An arginine on a helix of a copper-binding protein from Gammaproteobacteria was the landmark of this site, a positive charge beside a stretch of strand and loops. The binder facing it was a helical miniprotein of 71 residues.

Target sequence: MKKNFKIFSITLLVFLATFQAKAHHGYPQYNLGGEGMALHGKIVTYRISNPHSYMTLIVVDDAGEEEVWAIETTDTARGMRTKGFTPTTLQAGDEVTMMVAPALNGDRTAVFRSVELADGTILPASGQ

Starting binder: SEQEQLASEFKDYYDNIPNQEDEEDAEDLEIQVEVLFKRYAKNPENKELIELFKVAFKEKLEARLAYLKSQ

Structure prediction before any mutation:
Amino acid sequence: MKKNFKIFSITLLVFLATFQAKAHHGYPQYNLGGEGMALHGKIVTYRISNPHSYMTLIVVDDAGEEEVWAIETTDTARGMRTKGFTPTTLQAGDEVTMMVAPALNGDRTAVFRSVELADGTILPASGQ
Amino acid sequence: SEQEQLASEFKDYYDNIPNQEDEEDAEDLEIQVEVLFKRYAKNPENKELIELFKVAFKEKLEARLAYLKSQ
């Protein structure tokens, strides 16, 4: 009885520790565990860079007011290239639908998940 | 102003030059800066500023590429 309790408790602690350790590698200010949200808007900036890439999107809300969204990626420049992004995949003025994981604090910042271009192309490609 | 906006956008690329990790990163950054310059070149009042930025960018990028090749 006591021997089995010790083994169970040690296994549970190791499991919990490994679960929490993965959280230290993420972007904790963002709602990465949620289903995300769609931003329908116009590209202002698109910079493939290191250590991460950045996009700025203008979204018009229901009241007709422009909202500026600052989007960052979790990938390096090489990682973005591997996912099919080129230096010109997005350009200022492009109309897109972008899937993002938004900030937990309600700021208009988010982590990039995917983008649907005006021609219907989705990047990264399905299964990425 | 439009020139202030150009300078601000250019600075983001210029300051990222030291972070390029290989020649392909640097080449892609150069392509993006050329797209930026083409957009602002539609207004001829920006011509002199764009030429100044081209010279500065090329000099810093070439120094970075030389560093990467020496690794």
């Amino acid at each position: 009885m006591k021997k089995n309790f010790k083994i169970f408790s040690i296994t549970l602690l190791v499991f919990l520790a490994t679960f929490q350790a993965k959280a230290h590698h993420g972007y904790p200010q963002y709602n990465l565990g949620g289903e995300g949200m769609a931003l329908h808007g116009k590209i202002v900036t698109y910079r493939i860079s290191n250590p991460h890439s950045y996009m700025t999107l203008i979204v018009v809300d229901d009241a007709g007011e422009e909202e500026v969204w600052a989007i960052e990626t979790t990938d390096t420049a090489r990682g973005m290239r591997t996912k099919g992004f080129t230096p010109t995949t997005l350009q200022a003025g492009d109309e897109v639908t972008m899937m993002v994981a938004p900030a937990l604090n309600g700021d208009r910042t988010a982590v990039f998940r995917s983008v649907e271009l005006a021609d219907g192309t989705i990047l990264p490609a399905s299964g990425q | 102003s439009e020139q202030e906006q150009l300078a601000s956008e250019f600075k983001d690329y210029y300051d990222n030059i030291p972070n390029q990790e290989d020649e392909e990163d640097a080449e892609d950054l150069e392509i993006q800066v050329e797209v930026l310059f083409k957009r602002y070149a539609k207004n001829p009042e920006n011509k002199e500023l764009i030429e100044l930025f081209k010279v500065a960018f090329k000099e810093k990028l070439e120094a970075r590429l030389a560093y990467l090749k020496s690794q």

Every structure and binding outcome here came from computation, and none was measured.

In the starting model, the binder's Asp22, Glu24, Asp25 and Asp28 formed salt bridges with that arginine, the target's Arg81. Nearby, the binder's Tyr13 and Gln32 hydrogen-bonded to the target's backbone. Each variant was built on the best design so far, the baseline, and compared with it.

## Asn16→Asp

Asn16→Asp, in the binder's first helix, was predicted to be harmless but no improvement, and it was not kept. The asparagine had rested against target Ser49 and hydrogen-bonded to the backbone of target Asn50. Aspartate traded these for a salt bridge with target Arg47 while some neighboring contacts dropped away, so gains and losses may have cancelled.

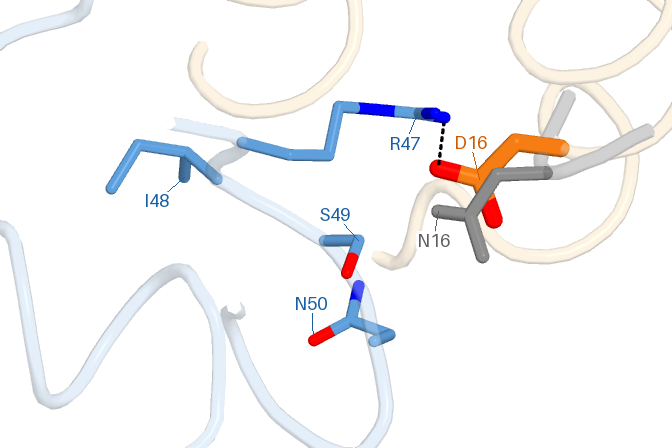
Asn16→Asp, with the old side chain gray, the new one orange, and target Arg47, Ser49 and Asn50 blue. These views use one predicted model apiece and draw its polar contacts as dashes; the text counts only contacts that most of the models share.

## Asp25→Pro

Computed binding went down sharply with Asp25→Pro. The aspartate had linked the second helix to target Asn50 and Arg81, and the variant had no reliable placement. Proline removes the charge and disrupts helical hydrogen bonding, and either could have mattered.

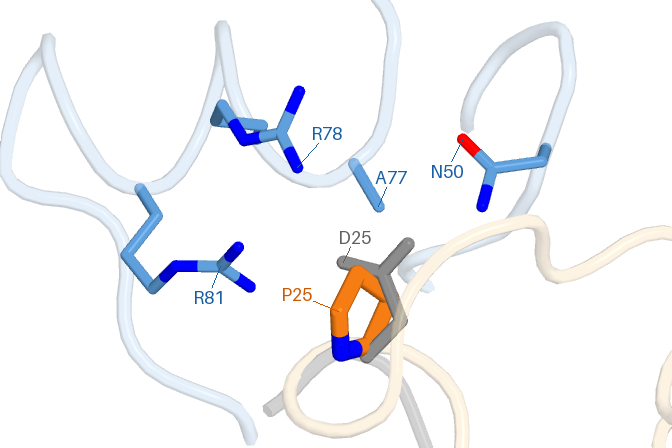
Asp25→Pro, overlaid on the earlier pose near target Asn50, Arg78 and Arg81.

## Val35→Asn and Lys60→Arg

Together, Val35→Asn and Lys60→Arg came out ahead in the prediction and became the baseline. Position 35, in the second helix, only grazed target Thr88 before and after, while position 60, in the third, made no lasting contact. The contacts did not explain the gain.

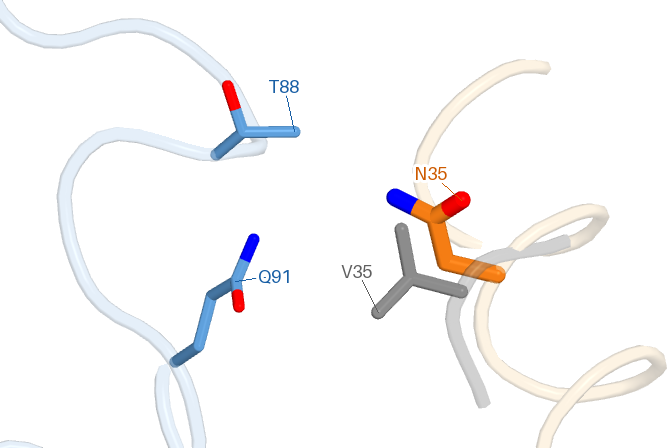
Val35→Asn beside target Thr88 and Gln91.

## Leu29→Ala

Predicted affinity rose with Leu29→Ala, which was carried forward. Neither side chain at this second-helix position held on to the target, but the binder shifted, and its Gln32 recovered hydrogen bonds to the backbone of target Tyr46 and Pro87 that the previous step had lost. The smaller residue may have let the helix settle differently.

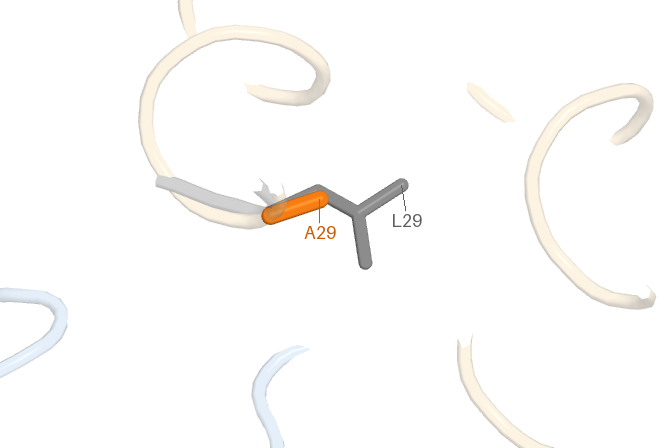
Leu29→Ala, with the old binder overlaid on the new pose.

## Tyr13→Asp and Asp15→His

The pair Tyr13→Asp and Asp15→His was predicted to destabilize the complex severely. In the first helix, Tyr13 had lain against target Arg47, whereas Asp15 had only brushed target Thr18. No convincing arrangement remained. Losing the aromatic ring was a plausible cause, though the changes were not separated.

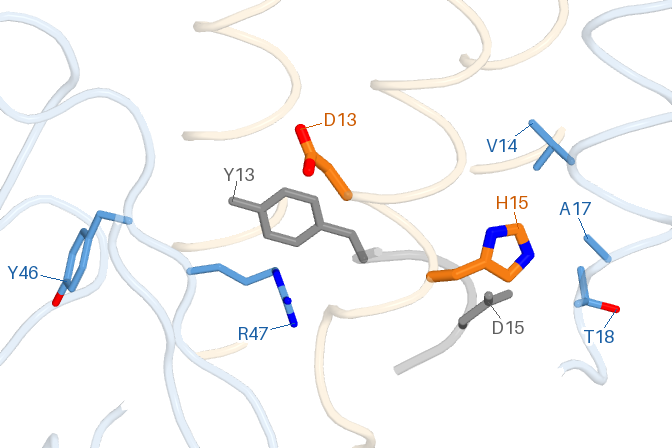
Tyr13→Asp and Asp15→His, overlaid on the earlier pose near target Thr18, Tyr46 and Arg47.

## Lys42→Ser

Lys42→Ser left computed binding about level, so the baseline stayed. Neither residue at this second-helix position engaged the target steadily. A new contact between binder Phe10 and target Phe15 brought no evident benefit.

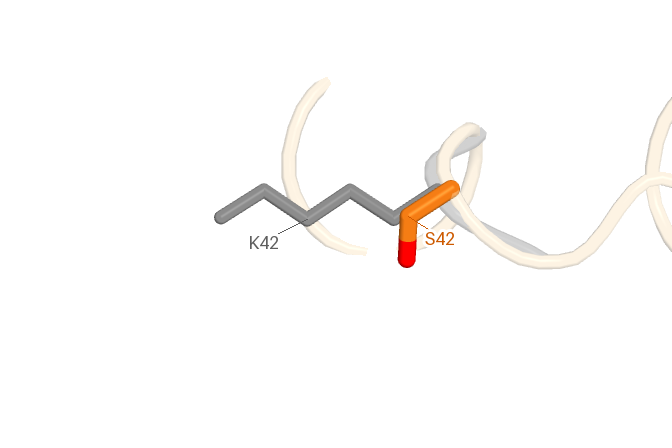
Lys42→Ser, with no target residue near enough to draw.

## Ala7→Ile, Asp15→Arg and Asn16→Asp

Combining Ala7→Ile, Asp15→Arg and Asn16→Asp in the first helix was predicted to be helpful, and all were kept. Asp16 gave up the hydrogen bond to target Asn50 for a salt bridge with target Arg47, this time staying against target Ser49. The binder shifted, bringing its Glu9 onto target Thr45 and its Tyr13 into a hydrogen bond with the backbone of target Tyr46.

Ile7 lost alanine's faint touch on target Ile10 and Val14, and Arg15 sat near target Arg47, normally a repulsive pairing. Since Asn16→Asp alone had been neutral earlier, no single change could take the credit.

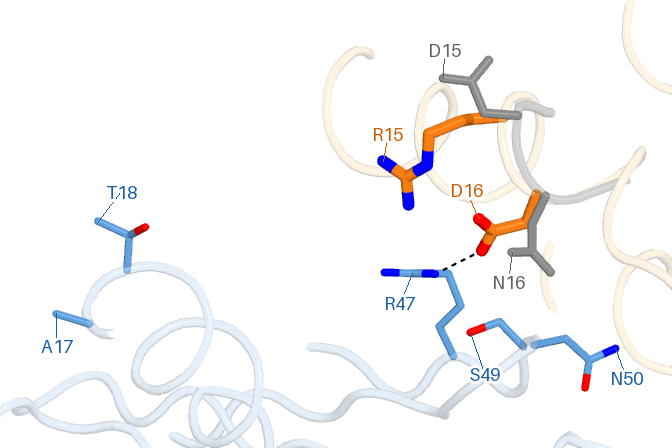
Asn16→Asp and Asp15→Arg near target Thr18, Arg47, Ser49 and Asn50.

## Asp22→Thr

With Asp22→Thr, predicted affinity fell. From the loop between the first two helices, aspartate had formed salt bridges with target Arg78 and Arg81. Threonine managed only a hydrogen bond to the latter, suggesting that this spot needed charge as well as polarity.

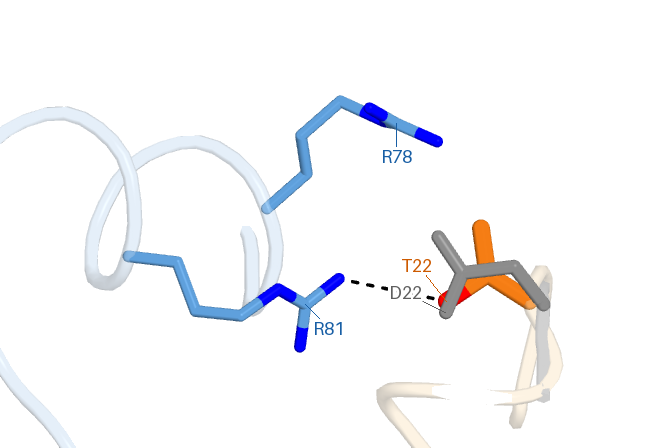
Asp22→Thr near target Arg78 and Arg81, with the old binder overlaid on the new pose.

## Asp28→Phe

Asp28→Phe came out roughly even in the prediction and was not adopted. The second-helix aspartate had paired with target Arg81 and touched target Pro87. In a shifted pose, the ring nestled among target Ile48, Arg81, Phe85, Thr86 and Pro87, and this broader packing apparently made up for the salt bridge.

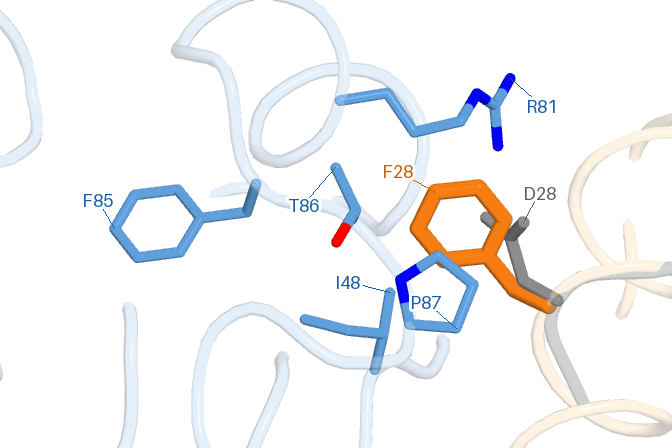
Asp28→Phe among target Ile48, Arg81, Phe85 and Pro87, with the old binder overlaid on the new pose.

## Asp16→Asn and Asp28→Phe

When Asp16→Asn accompanied Asp28→Phe, computed binding went down. The ring packed as it had alone, but Asn16 returned to the backbone of target Asn50, and target Arg47 lost its salt bridges to binder positions 12 and 16. Comparison with the previous variant pointed to the reversal at 16, so the value of aspartate there seemed to depend on its surroundings.

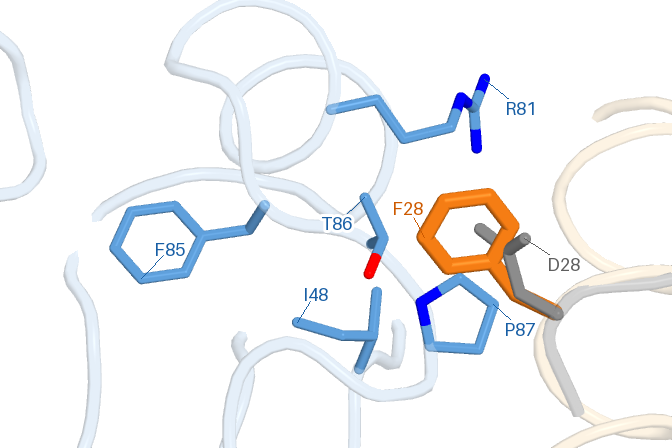
Asp28→Phe among target Ile48, Arg81, Phe85 and Pro87.

## Glu21→Ile and Asp22→Gly

The loop changes Glu21→Ile and Asp22→Gly were predicted to be very harmful. Glu21 had leaned on target Asn50, and Asp22 had paired with target Arg78 and Arg81. The variant could not be placed with confidence, perhaps because its loop was both less acidic and more flexible.

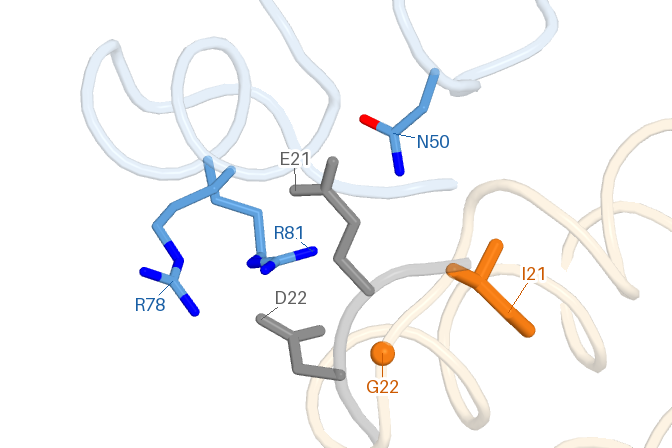
Glu21→Ile and Asp22→Gly, overlaid on the earlier pose near target Asn50, Arg78 and Arg81.

## Asp16→Trp, Gln20→Met and Ile31→Phe

A variant carrying Asp16→Trp, Gln20→Met and Ile31→Phe came out far behind in the prediction. The original residues had, respectively, paired with target Arg47, skimmed target Asn50 and rested on target Pro87. Lost charge or added bulk could have been responsible, but there was no dependable pose to distinguish them.

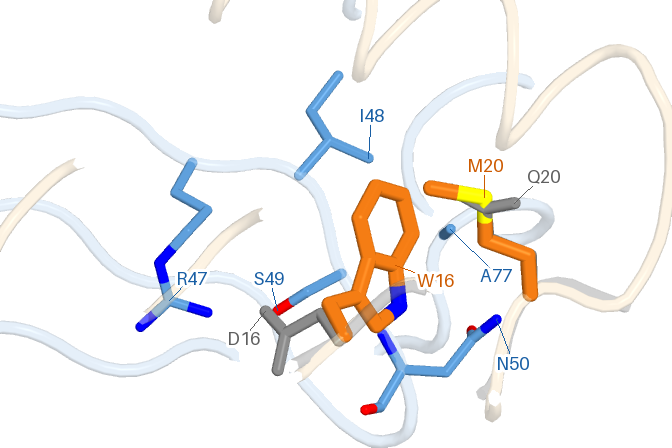
Asp16→Trp and Gln20→Met, overlaid on the earlier pose near target Arg47, Ser49 and Asn50.

## Glu9→Pro and Asp28→Glu

Predicted affinity fell steeply with Glu9→Pro and Asp28→Glu. Glu9 had touched target Thr45, and Asp28 had met target Arg81 and Pro87, but the variant's position was uncertain. Because glutamate preserved the charge and position 28 had tolerated phenylalanine, proline in the first helix was the likelier, though unproven, cause.

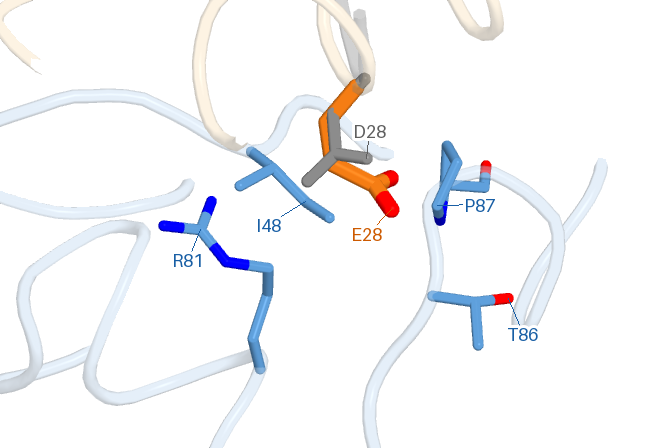
Asp28→Glu, overlaid on the earlier pose near target Ile48, Arg81 and Pro87.

## Asp16→Met and Gln20→Lys

Asp16→Met with Gln20→Lys was predicted to destabilize the complex greatly. Methionine removed an acidic partner of target Arg47, and lysine added positive charge to the loop where glutamine had lightly touched target Asn50. No clear binding mode emerged, possibly reflecting a poorer charge match to this arginine-rich site.

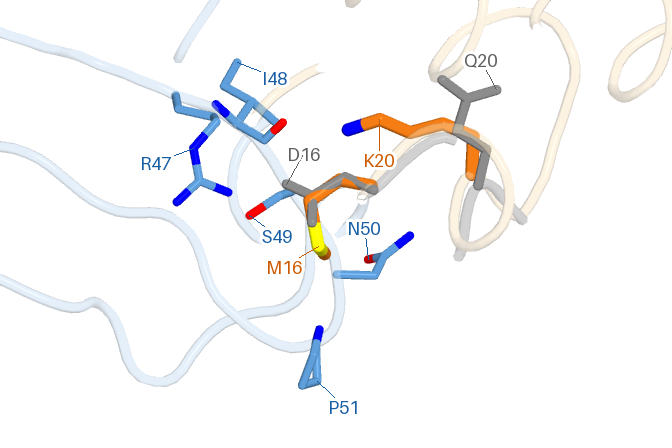
Asp16→Met and Gln20→Lys, overlaid on the earlier pose near target Arg47, Ser49 and Asn50.

## Glu21→Met and Asp22→Pro

Computed binding dropped a long way after Glu21→Met and Asp22→Pro. The loop again lost the acids that had met target Asn50, Arg78 and Arg81, and the binder found no trustworthy fit. Proline may have distorted the loop, but lost charge was common to every replacement at 22.

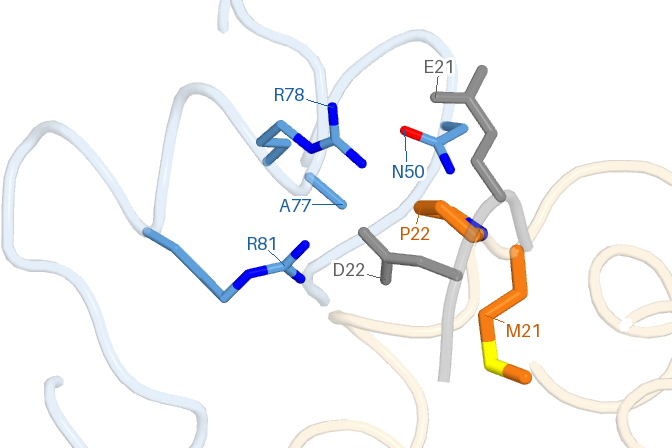
Glu21→Met and Asp22→Pro, overlaid on the earlier pose near target Asn50, Arg78 and Arg81.

## Tyr13→Gln, Glu21→Ser and Asp28→Met

The prediction put Tyr13→Gln, Glu21→Ser and Asp28→Met far behind the baseline. They removed the tyrosine that met target Tyr46 and Arg47, the loop side chain on target Asn50, and an acid paired with target Arg81. With no credible complex to inspect, the loss could not be assigned to any one change.

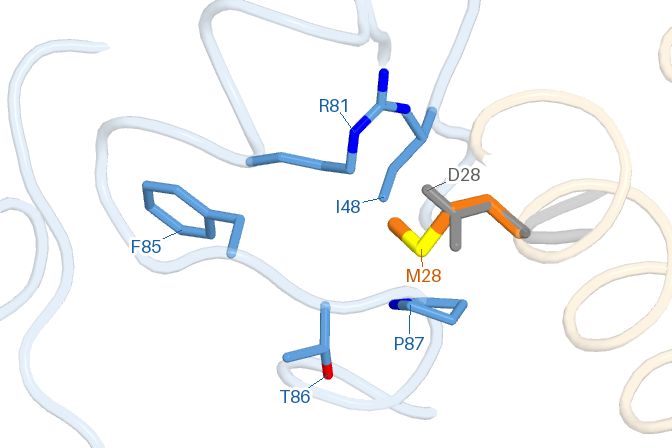
Asp28→Met, overlaid on the earlier pose near target Ile48, Arg81, Phe85 and Pro87.

## Asp25→Ile and Asn35→Ser

In the second helix, Asp25→Ile and Asn35→Ser were predicted to be harmful. Isoleucine lay against target Ala77 and Arg78 in place of aspartate's polar links to target Asn50 and Arg81, while serine lost glancing contacts with target Thr88 and Gln91. Binder Asp22 also lost its bridge to target Arg81. A new hydrogen bond from Glu21 to target Asn50 and a salt bridge from Glu24 to target Arg78 apparently did not compensate.

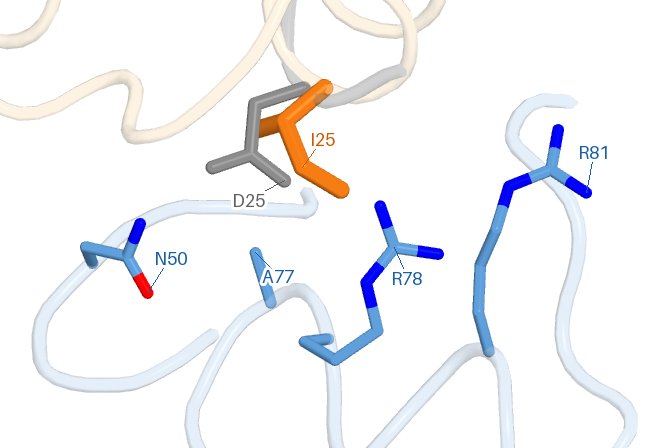
Asp25→Ile beside target Asn50, Ala77, Arg78 and Arg81.

## Glu21→Ile, Asp25→Gly and Arg39→Asn

Glu21→Ile, Asp25→Gly and Arg39→Asn together sent predicted affinity far down. The old side chains had reached target Asn50, Arg81 and Ala92, and without them the docking was unresolved. Glycine may also have weakened the second helix.

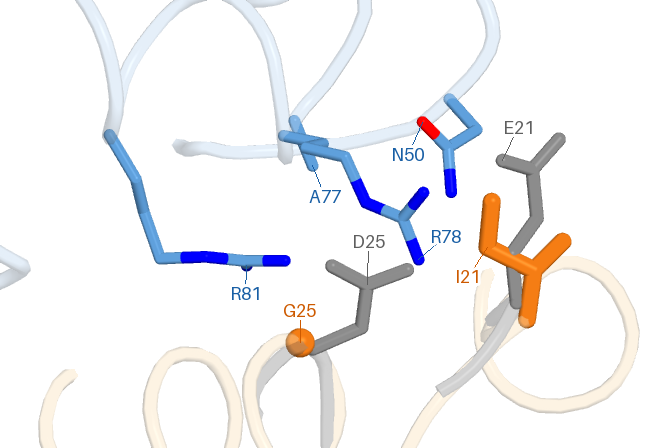
Asp25→Gly and Glu21→Ile, overlaid on the earlier pose near target Asn50, Arg78 and Arg81.

## The final design and its site

The best design was the baseline established by Ala7→Ile, Asp15→Arg and Asn16→Asp, which also carried Leu29→Ala, Val35→Asn and Lys60→Arg. It came out far ahead of the start in the prediction, with a confidently modelled interface.

Final binder: SEQEQLISEFKDYYRDIPNQEDEEDAEDAEIQVENLFKRYAKNPENKELIELFKVAFKERLEARLAYLKSQ

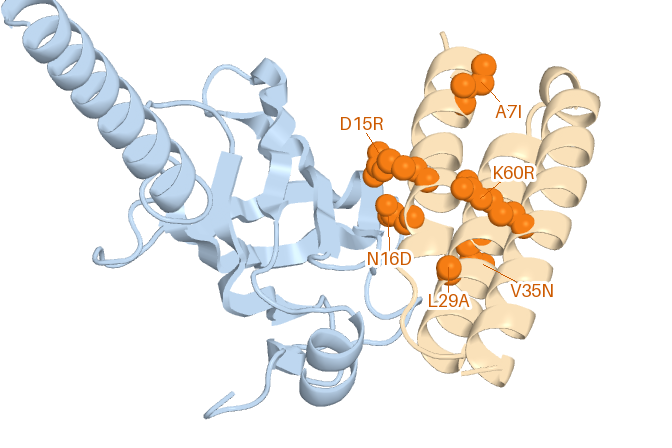
The final complex, with the target pale blue, the binder pale orange and side chains that differ from the start as orange spheres.

The predictions favored a binder that met the target's arginines with acids: Asp22 facing target Arg78 and Arg81, Asp25 facing target Arg81 and Asn50, and, in the later setting, Asp16 facing target Arg47. Position 28 accepted either aspartate's salt bridge or phenylalanine's packing. Tyr13 appeared worth keeping for its ring and hydrogen bond, although it was never changed alone. The binder's Asp12, Asn19, Glu24 and Gln32 supplied further polar contacts but went untested.

Changes outside the direct contacts, such as a small residue at 29, could also help computed binding. The predictions disfavored variants that put proline in the contacting helices, stripped acid from the loop or position 25, or included a large hydrophobic residue at 16.